Student: The target is a type II toxin-antitoxin system mRNA interferase toxin of the RelE/StbE family, from the Patescibacteria group.

Target sequence: MRLYFTSHFRRVFKQRCRKNQKLKIKIDRQIDLFQNNISHQSLRVHKLKGERINESAFWIEGNLRIVFVKDKQDLILTDIITHDEY

Starting minibinder: NSLSAFFDEYDDDNAVYIPSDASEEDIVRILKKIHPLMGPTADVVVKDKKAGKTRYLTFVFKKDGTPVLESEEVVDN

Backbone model:
């Protein structure tokens, strides 16, 4: 699967990982797992209810998730959110 | 390089960051798919590893959501 990133995802990634090396490592690991196996059980992939487009999320740690859109073989990462934000 | 190094180059609220080897057809398809998340324009940052260049593209969306390439700037890495 090919990864693409929005500028919003970029900003949130940099902000959340600022002074948080452990979270950075965990996000890198989970993105790698997701890219190689989108259906891996540990990712807990699920659809989000959204008004704009069909988005889904996969689990990182605690209540953090990455929001994405899938189109054919392409995965577009759009946001990093907490469970409370969606 | 690392995800952080890739993200350091350009910051735009409507940009899409695309790894190398994406065709124009792929870019157009992706922009159509995510158009509802973007404003009336979209910036695209493409790293071309083969040429050692970075391309900065600006698209304008028509009323039907079709992206049309408006400008391109190419910078050497």
């Amino acid at each position: 699967m090919r990864l693409y990133f929005t500028s919003h995802f970029r900003r949130v990634f940099k902000q959340r990982c600022r002074k948080n090396q452990k979270l950075k490592i965990k996000i890198d690991r989970q993105i790698d797992l997701f890219q190689n196996n989108i259906s891996h059980q540990s990712l807990r992939v699920h659809k989000l209810k959204g008004e704009r487009i069909n988005e889904s999320a996969f689990w990182i740690e605690g209540n953090l998730r990455i929001v994405f859109v899938k189109d054919k073989q392409d995965l577009i990462l759009t946001d990093i959110i907490t469970h409370d934000e969606y | 390089n690392s995800l952080s190094a890739f993200f350091d180059e350009y910051d735009d609220d409507n940009a899409v960051y695309i790894p190398s080897d994406a065709s124009e057809e792929d870019i157009v398809r992706i922009l159509k798919k995510i158009h509802p998340l973007m404003g009336p324009t979209a910036d695209v940052v493409v790293k071309d590893k083969k040429a050692g260049k970075t391309r900065y593209l600006t698209f304008v969306f028509k009323k039907d959501g079709t992206p049309v390439l408006e400008s391109e700037e190419v910078v050497d890495n």

Tutor: All the structures and binding outcomes here are computed predictions, not measurements.

Student: What does K33M do in the binder's second helix?

Tutor: It scores below the starting design, which remains our template, the best design so far. Lys33 lies against the target's Val69 and Asp71, whereas the mutant has no reliably modelled pose. Methionine keeps a long side chain, so the lost positive charge near Asp71 may be what matters.

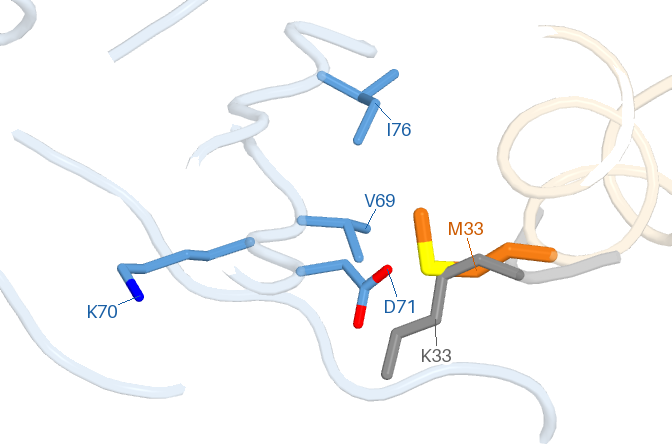
K33M beside target Val69, Lys70, Asp71 and Ile76, with the old side chain gray, the new one orange and target residues blue. Throughout, dashed lines are the polar contacts of just the one model drawn; the discussion ignores those that don't recur across predictions.

Student: And R29A, a turn earlier in that helix?

Tutor: The calculation disfavors it. Arg29 forms salt bridges with the target's Asp71 and Asp74 and rests against Lys72, despite their like charges. Alanine cannot form those bridges, which may explain why the mutant's placement is uncertain.

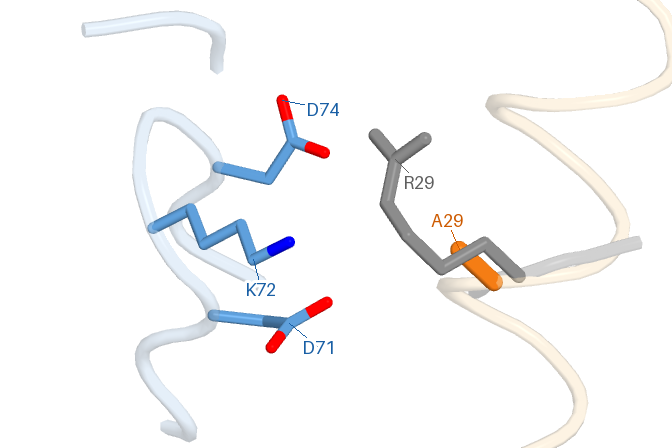
R29A with target Asp71, Lys72 and Asp74.

Student: What about Y10M, in the loop after the first helix?

Tutor: It scores level with the template and is not kept. Tyr10 only grazes the target's Arg10, while Met10 lies against it and adds a backbone hydrogen bond. Losses may offset this: the binder's Asp11 gives up its salt bridge to Arg10, and Asp13 its backbone hydrogen bond to target Ser7.

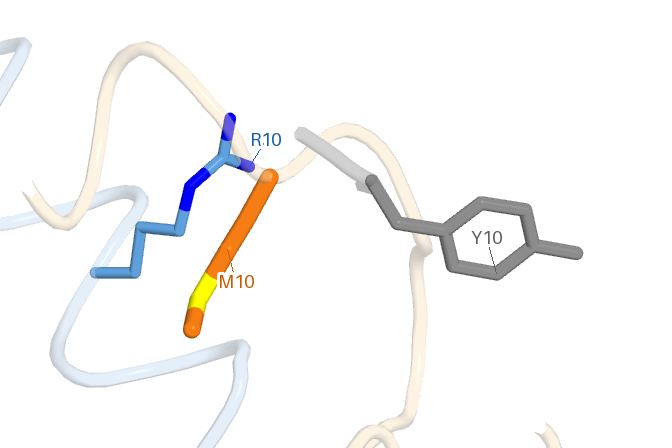
Y10M near target Arg10, with the old binder laid onto the new pose.

Student: How does I18F, in the first strand, fare?

Tutor: It scores below the template. Ile18 sits against the target's Tyr4, but with phenylalanine no dependable pose emerges. The larger, rigid ring may not fit beside that tyrosine.

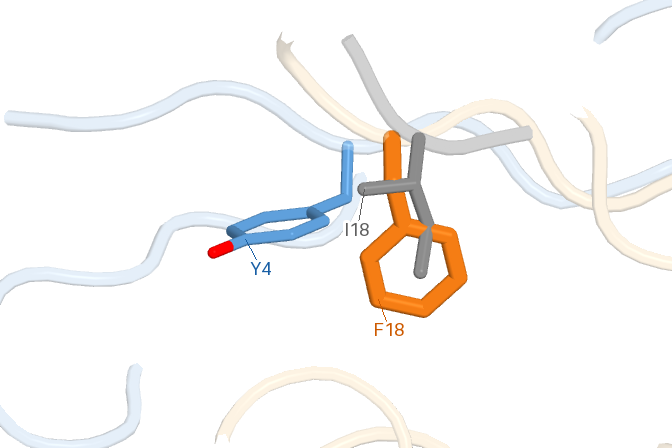
I18F with target Tyr4.

Student: What happens with R29L?

Tutor: This mutant is disfavored and cannot be placed with confidence. Leucine offers more hydrocarbon than alanine, yet it too cannot replace the salt bridges to the target's Asp71 and Asp74.

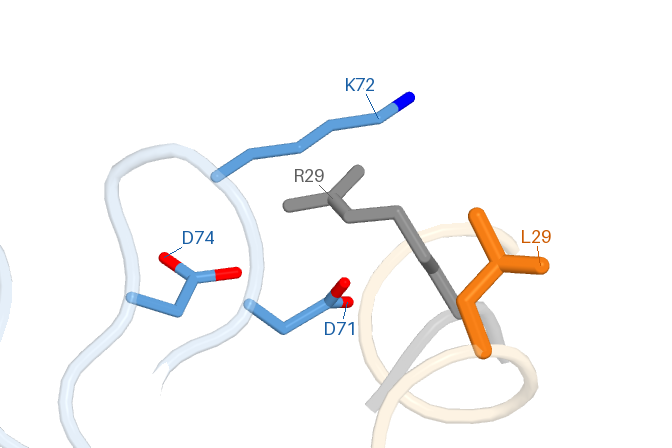
R29L beside target Asp71, Lys72 and Asp74.

Student: And A15T, in the loop before the first strand?

Tutor: It scores below the template. Ala15 hydrogen-bonds through its backbone to the target's Ser7, and the mutant's pose is unresolved. Threonine's branched side chain could hinder that close approach between backbones.

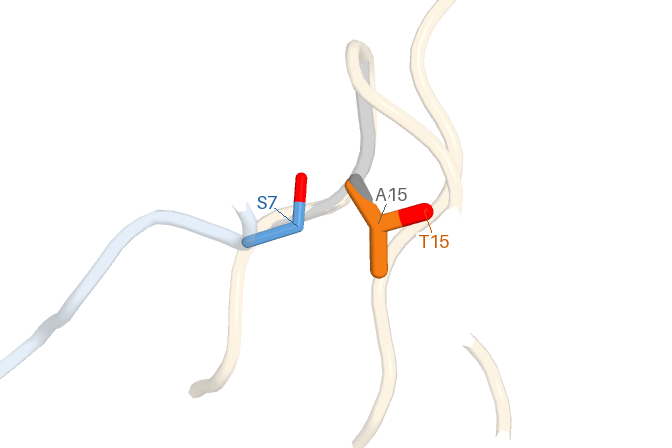
A15T with target Ser7.

Student: How about R29H?

Tutor: The calculation disfavors it, again without a trustworthy pose. Histidine is polar, but shorter than arginine and mostly uncharged. Together with alanine and leucine, it suggests that the target's Asp71 and Asp74 call for a long, positive partner.

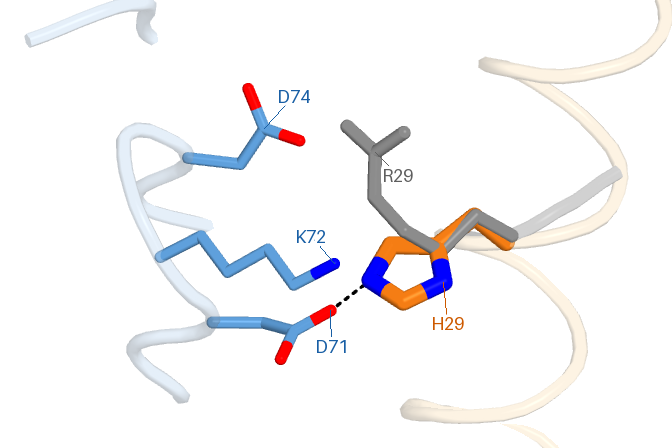
R29H near target Asp71, Lys72 and Asp74.

Student: What if A15G is paired with E25K, in the second helix?

Tutor: The pair scores above the template and replaces it. Gly15 keeps alanine's backbone hydrogen bonds to target Ser7, while neither Glu25 nor Lys25 has a lasting target contact. The binder's Leu3 gains packing against target Phe9 and a backbone hydrogen bond to Asp28. Binder Asp13 switches its salt bridge from target Arg11 to Arg10, replacing that of binder Asp11, and binder Leu37 leaves target Arg52. Glycine may let the loop settle differently, but neither change can be credited alone.

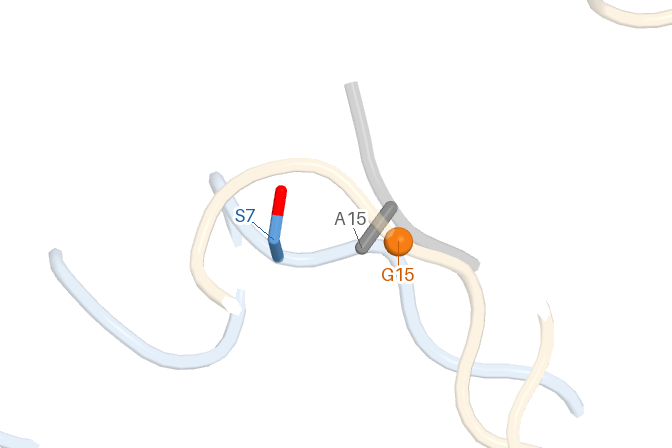
A15G beside target Ser7.

Student: What does I18V do on that template?

Tutor: It is strongly favored and is carried forward. Valine rests on the target's Tyr4 just as isoleucine does. Elsewhere, binder Leu3 gains contact with target Ile31, binder Ser4 leaves target Phe13, and target Arg10 loses its backbone hydrogen bond with Phe7 and salt bridge with Asp13 of the binder. These contacts do not explain so large a gain, though the phenylalanine result also hints that a smaller side chain fits better.

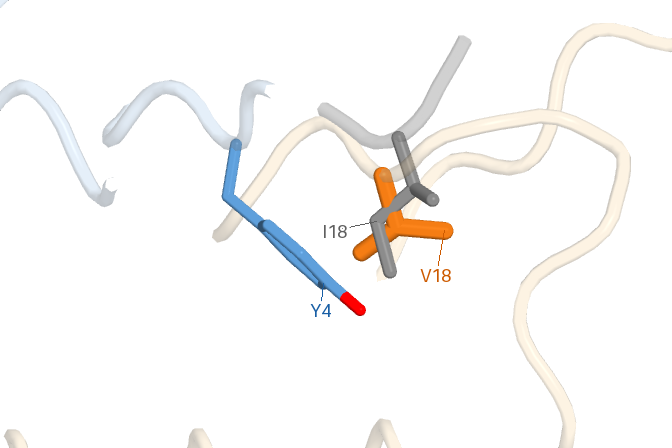
I18V with target Tyr4.

Student: And the loop change N14H together with I30F, in the second helix?

Tutor: That mutant scores far below the template. Residue 14 only brushes target Ser7 either way. Ile30 nestles against the target's Tyr4, Asp74 and Ile76, and Phe30 loses the Asp74 contact. Binder Gly15 also loses a hydrogen bond to Ser7. Crowding by the ring is plausible, but the two changes are not separated.

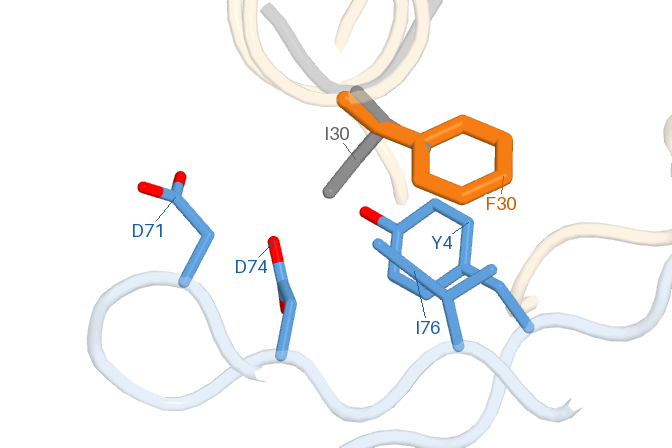
I30F among target Tyr4, Asp71, Asp74 and Ile76.

Student: What about I34V with P36L, further along that helix?

Tutor: The calculation has no real preference, so the template stays. Ile34 presses on target Ile76, whereas the shorter valine only skims Ile53, Val69 and Ile76. Leu36 retains proline's packing against target Arg52 and Ile53, without the backbone hydrogen bond to Arg52. This end of the helix seems tolerant.

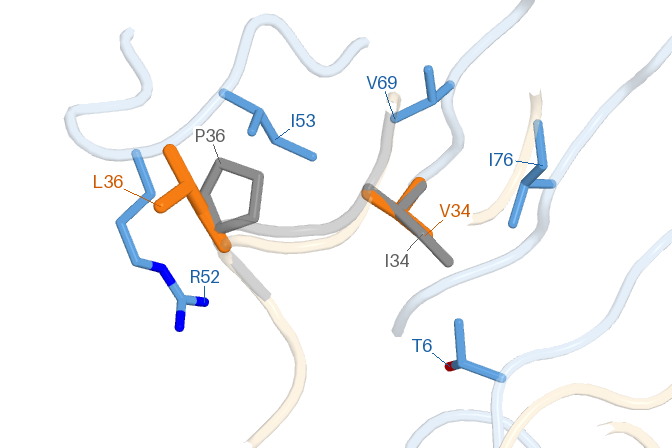
I34V and P36L with target Thr6, Arg52, Ile53, Val69 and Ile76.

Student: How does F7M, in the first helix, compare?

Tutor: It scores about the same and is set aside. Phe7 touches the target's Phe5, Phe9, Arg10 and Phe13, while Met7 keeps only Arg10. Binder Tyr17 gains contact with target Ser7, but the contacts leave it unclear why losing the aromatic packing costs so little.

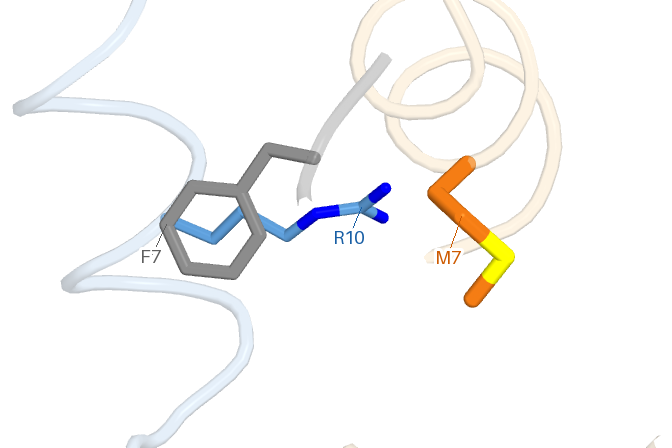
F7M near target Arg10, with the old binder overlaid on the new pose.

Student: And E9R, in the same helix?

Tutor: It is neither favored nor disfavored, so Glu9 stays. Glutamate hardly reaches target Arg10, and arginine finds no consistent partner. Some nearby packing shifts, but the position seems too peripheral for its charge to matter.

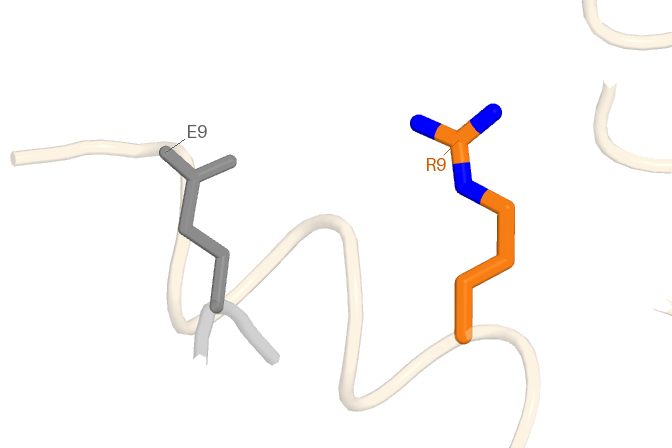
E9R with the old binder laid onto the new pose and no target residue close enough to draw.

Student: What does P19L do, just past the first strand?

Tutor: The calculation strongly disfavors it. Pro19 fits against the target's Arg2, Leu3 and Tyr4, and the mutant yields no convincing pose. Proline's compact ring restricts the backbone, so it probably holds this loop in a shape suited to the target's strand.

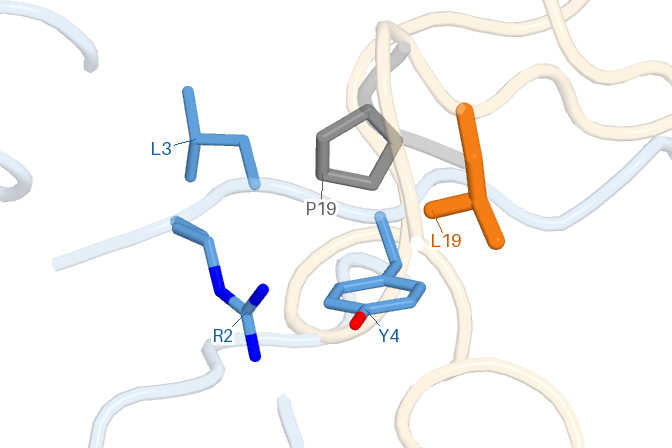
P19L beside target Arg2, Leu3 and Tyr4, with the mutant laid onto the earlier design's pose.

Student: What about P36K?

Tutor: It roughly ties with the template and is not adopted. Like leucine, lysine keeps the packing against target Arg52 and Ile53, presumably through its hydrocarbon stem, and loses the backbone hydrogen bond. Binder Lys33 gains a salt bridge to target Asp71, with no net benefit.

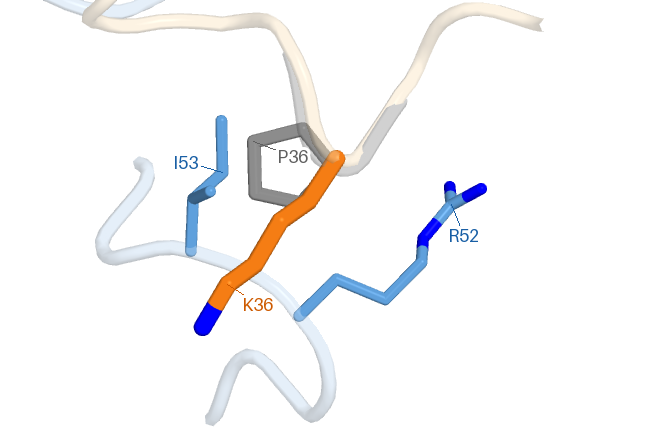
P36K with target Arg52 and Ile53.

Student: And M38L, in the loop after the second helix?

Tutor: It scores above the template and takes its place. Neither side chain contacts the target persistently. Elsewhere, binder Phe7 and Asp12 gain backbone hydrogen bonds to target Arg10, and binder Tyr17 meets target Thr6. Binder Leu3 leaves target Ile31, and Gly15 loses a hydrogen bond to target Ser7. The benefit is presumably indirect, perhaps through the binder's own packing.

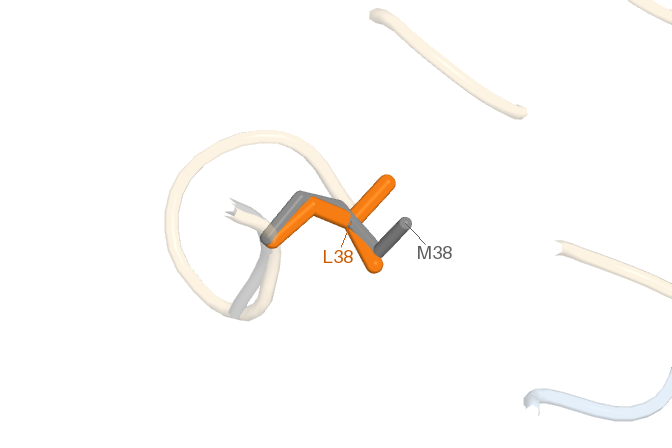
M38L, with no target residue near enough to draw.

Student: Which design is best overall?

Tutor: The one carrying A15G, I18V, E25K and M38L. It scores far above the start, and its interface is predicted with confidence.

Final sequence: NSLSAFFDEYDDDNGVYVPSDASEKDIVRILKKIHPLLGPTADVVVKDKKAGKTRYLTFVFKKDGTPVLESEEVVDN

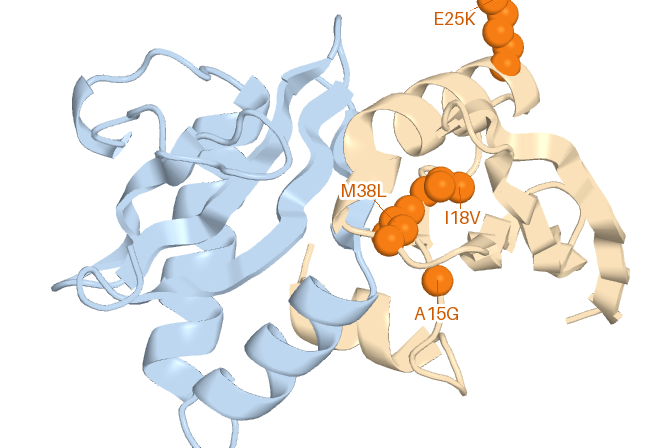
The final complex, with the target pale blue, the binder pale orange and side chains that differ from the start as orange spheres.

Student: So what does this target want from a binder?

Tutor: The predictions favor a close fit along the target's first strand. Binder Gly15 and Tyr17 pair backbone to backbone with target Ser7 and Phe5, while a small valine at 18 and proline at 19 lie against target Tyr4.

In the binder's second helix, they favor long, positive side chains: Arg29 facing target Asp71 and Asp74, and Lys33 beside Asp71. Aliphatic Ile30 covers target Tyr4 and Ile76. Binder Asp26 and Asp13 bridge to target Arg2 and Arg11, though no mutant tests them. Binder Leu3 and Phe7 cover the target's Phe5, Phe9 and Phe13, and leucine is preferred to methionine at 38, away from direct contact.

Binder positions 7, 9, 10, 34 and 36 tolerate the changes tried. The predictions advise against removing the charge at 29 or 33, and against threonine at 15, phenylalanine at 18, leucine at 19, or His14 combined with Phe30.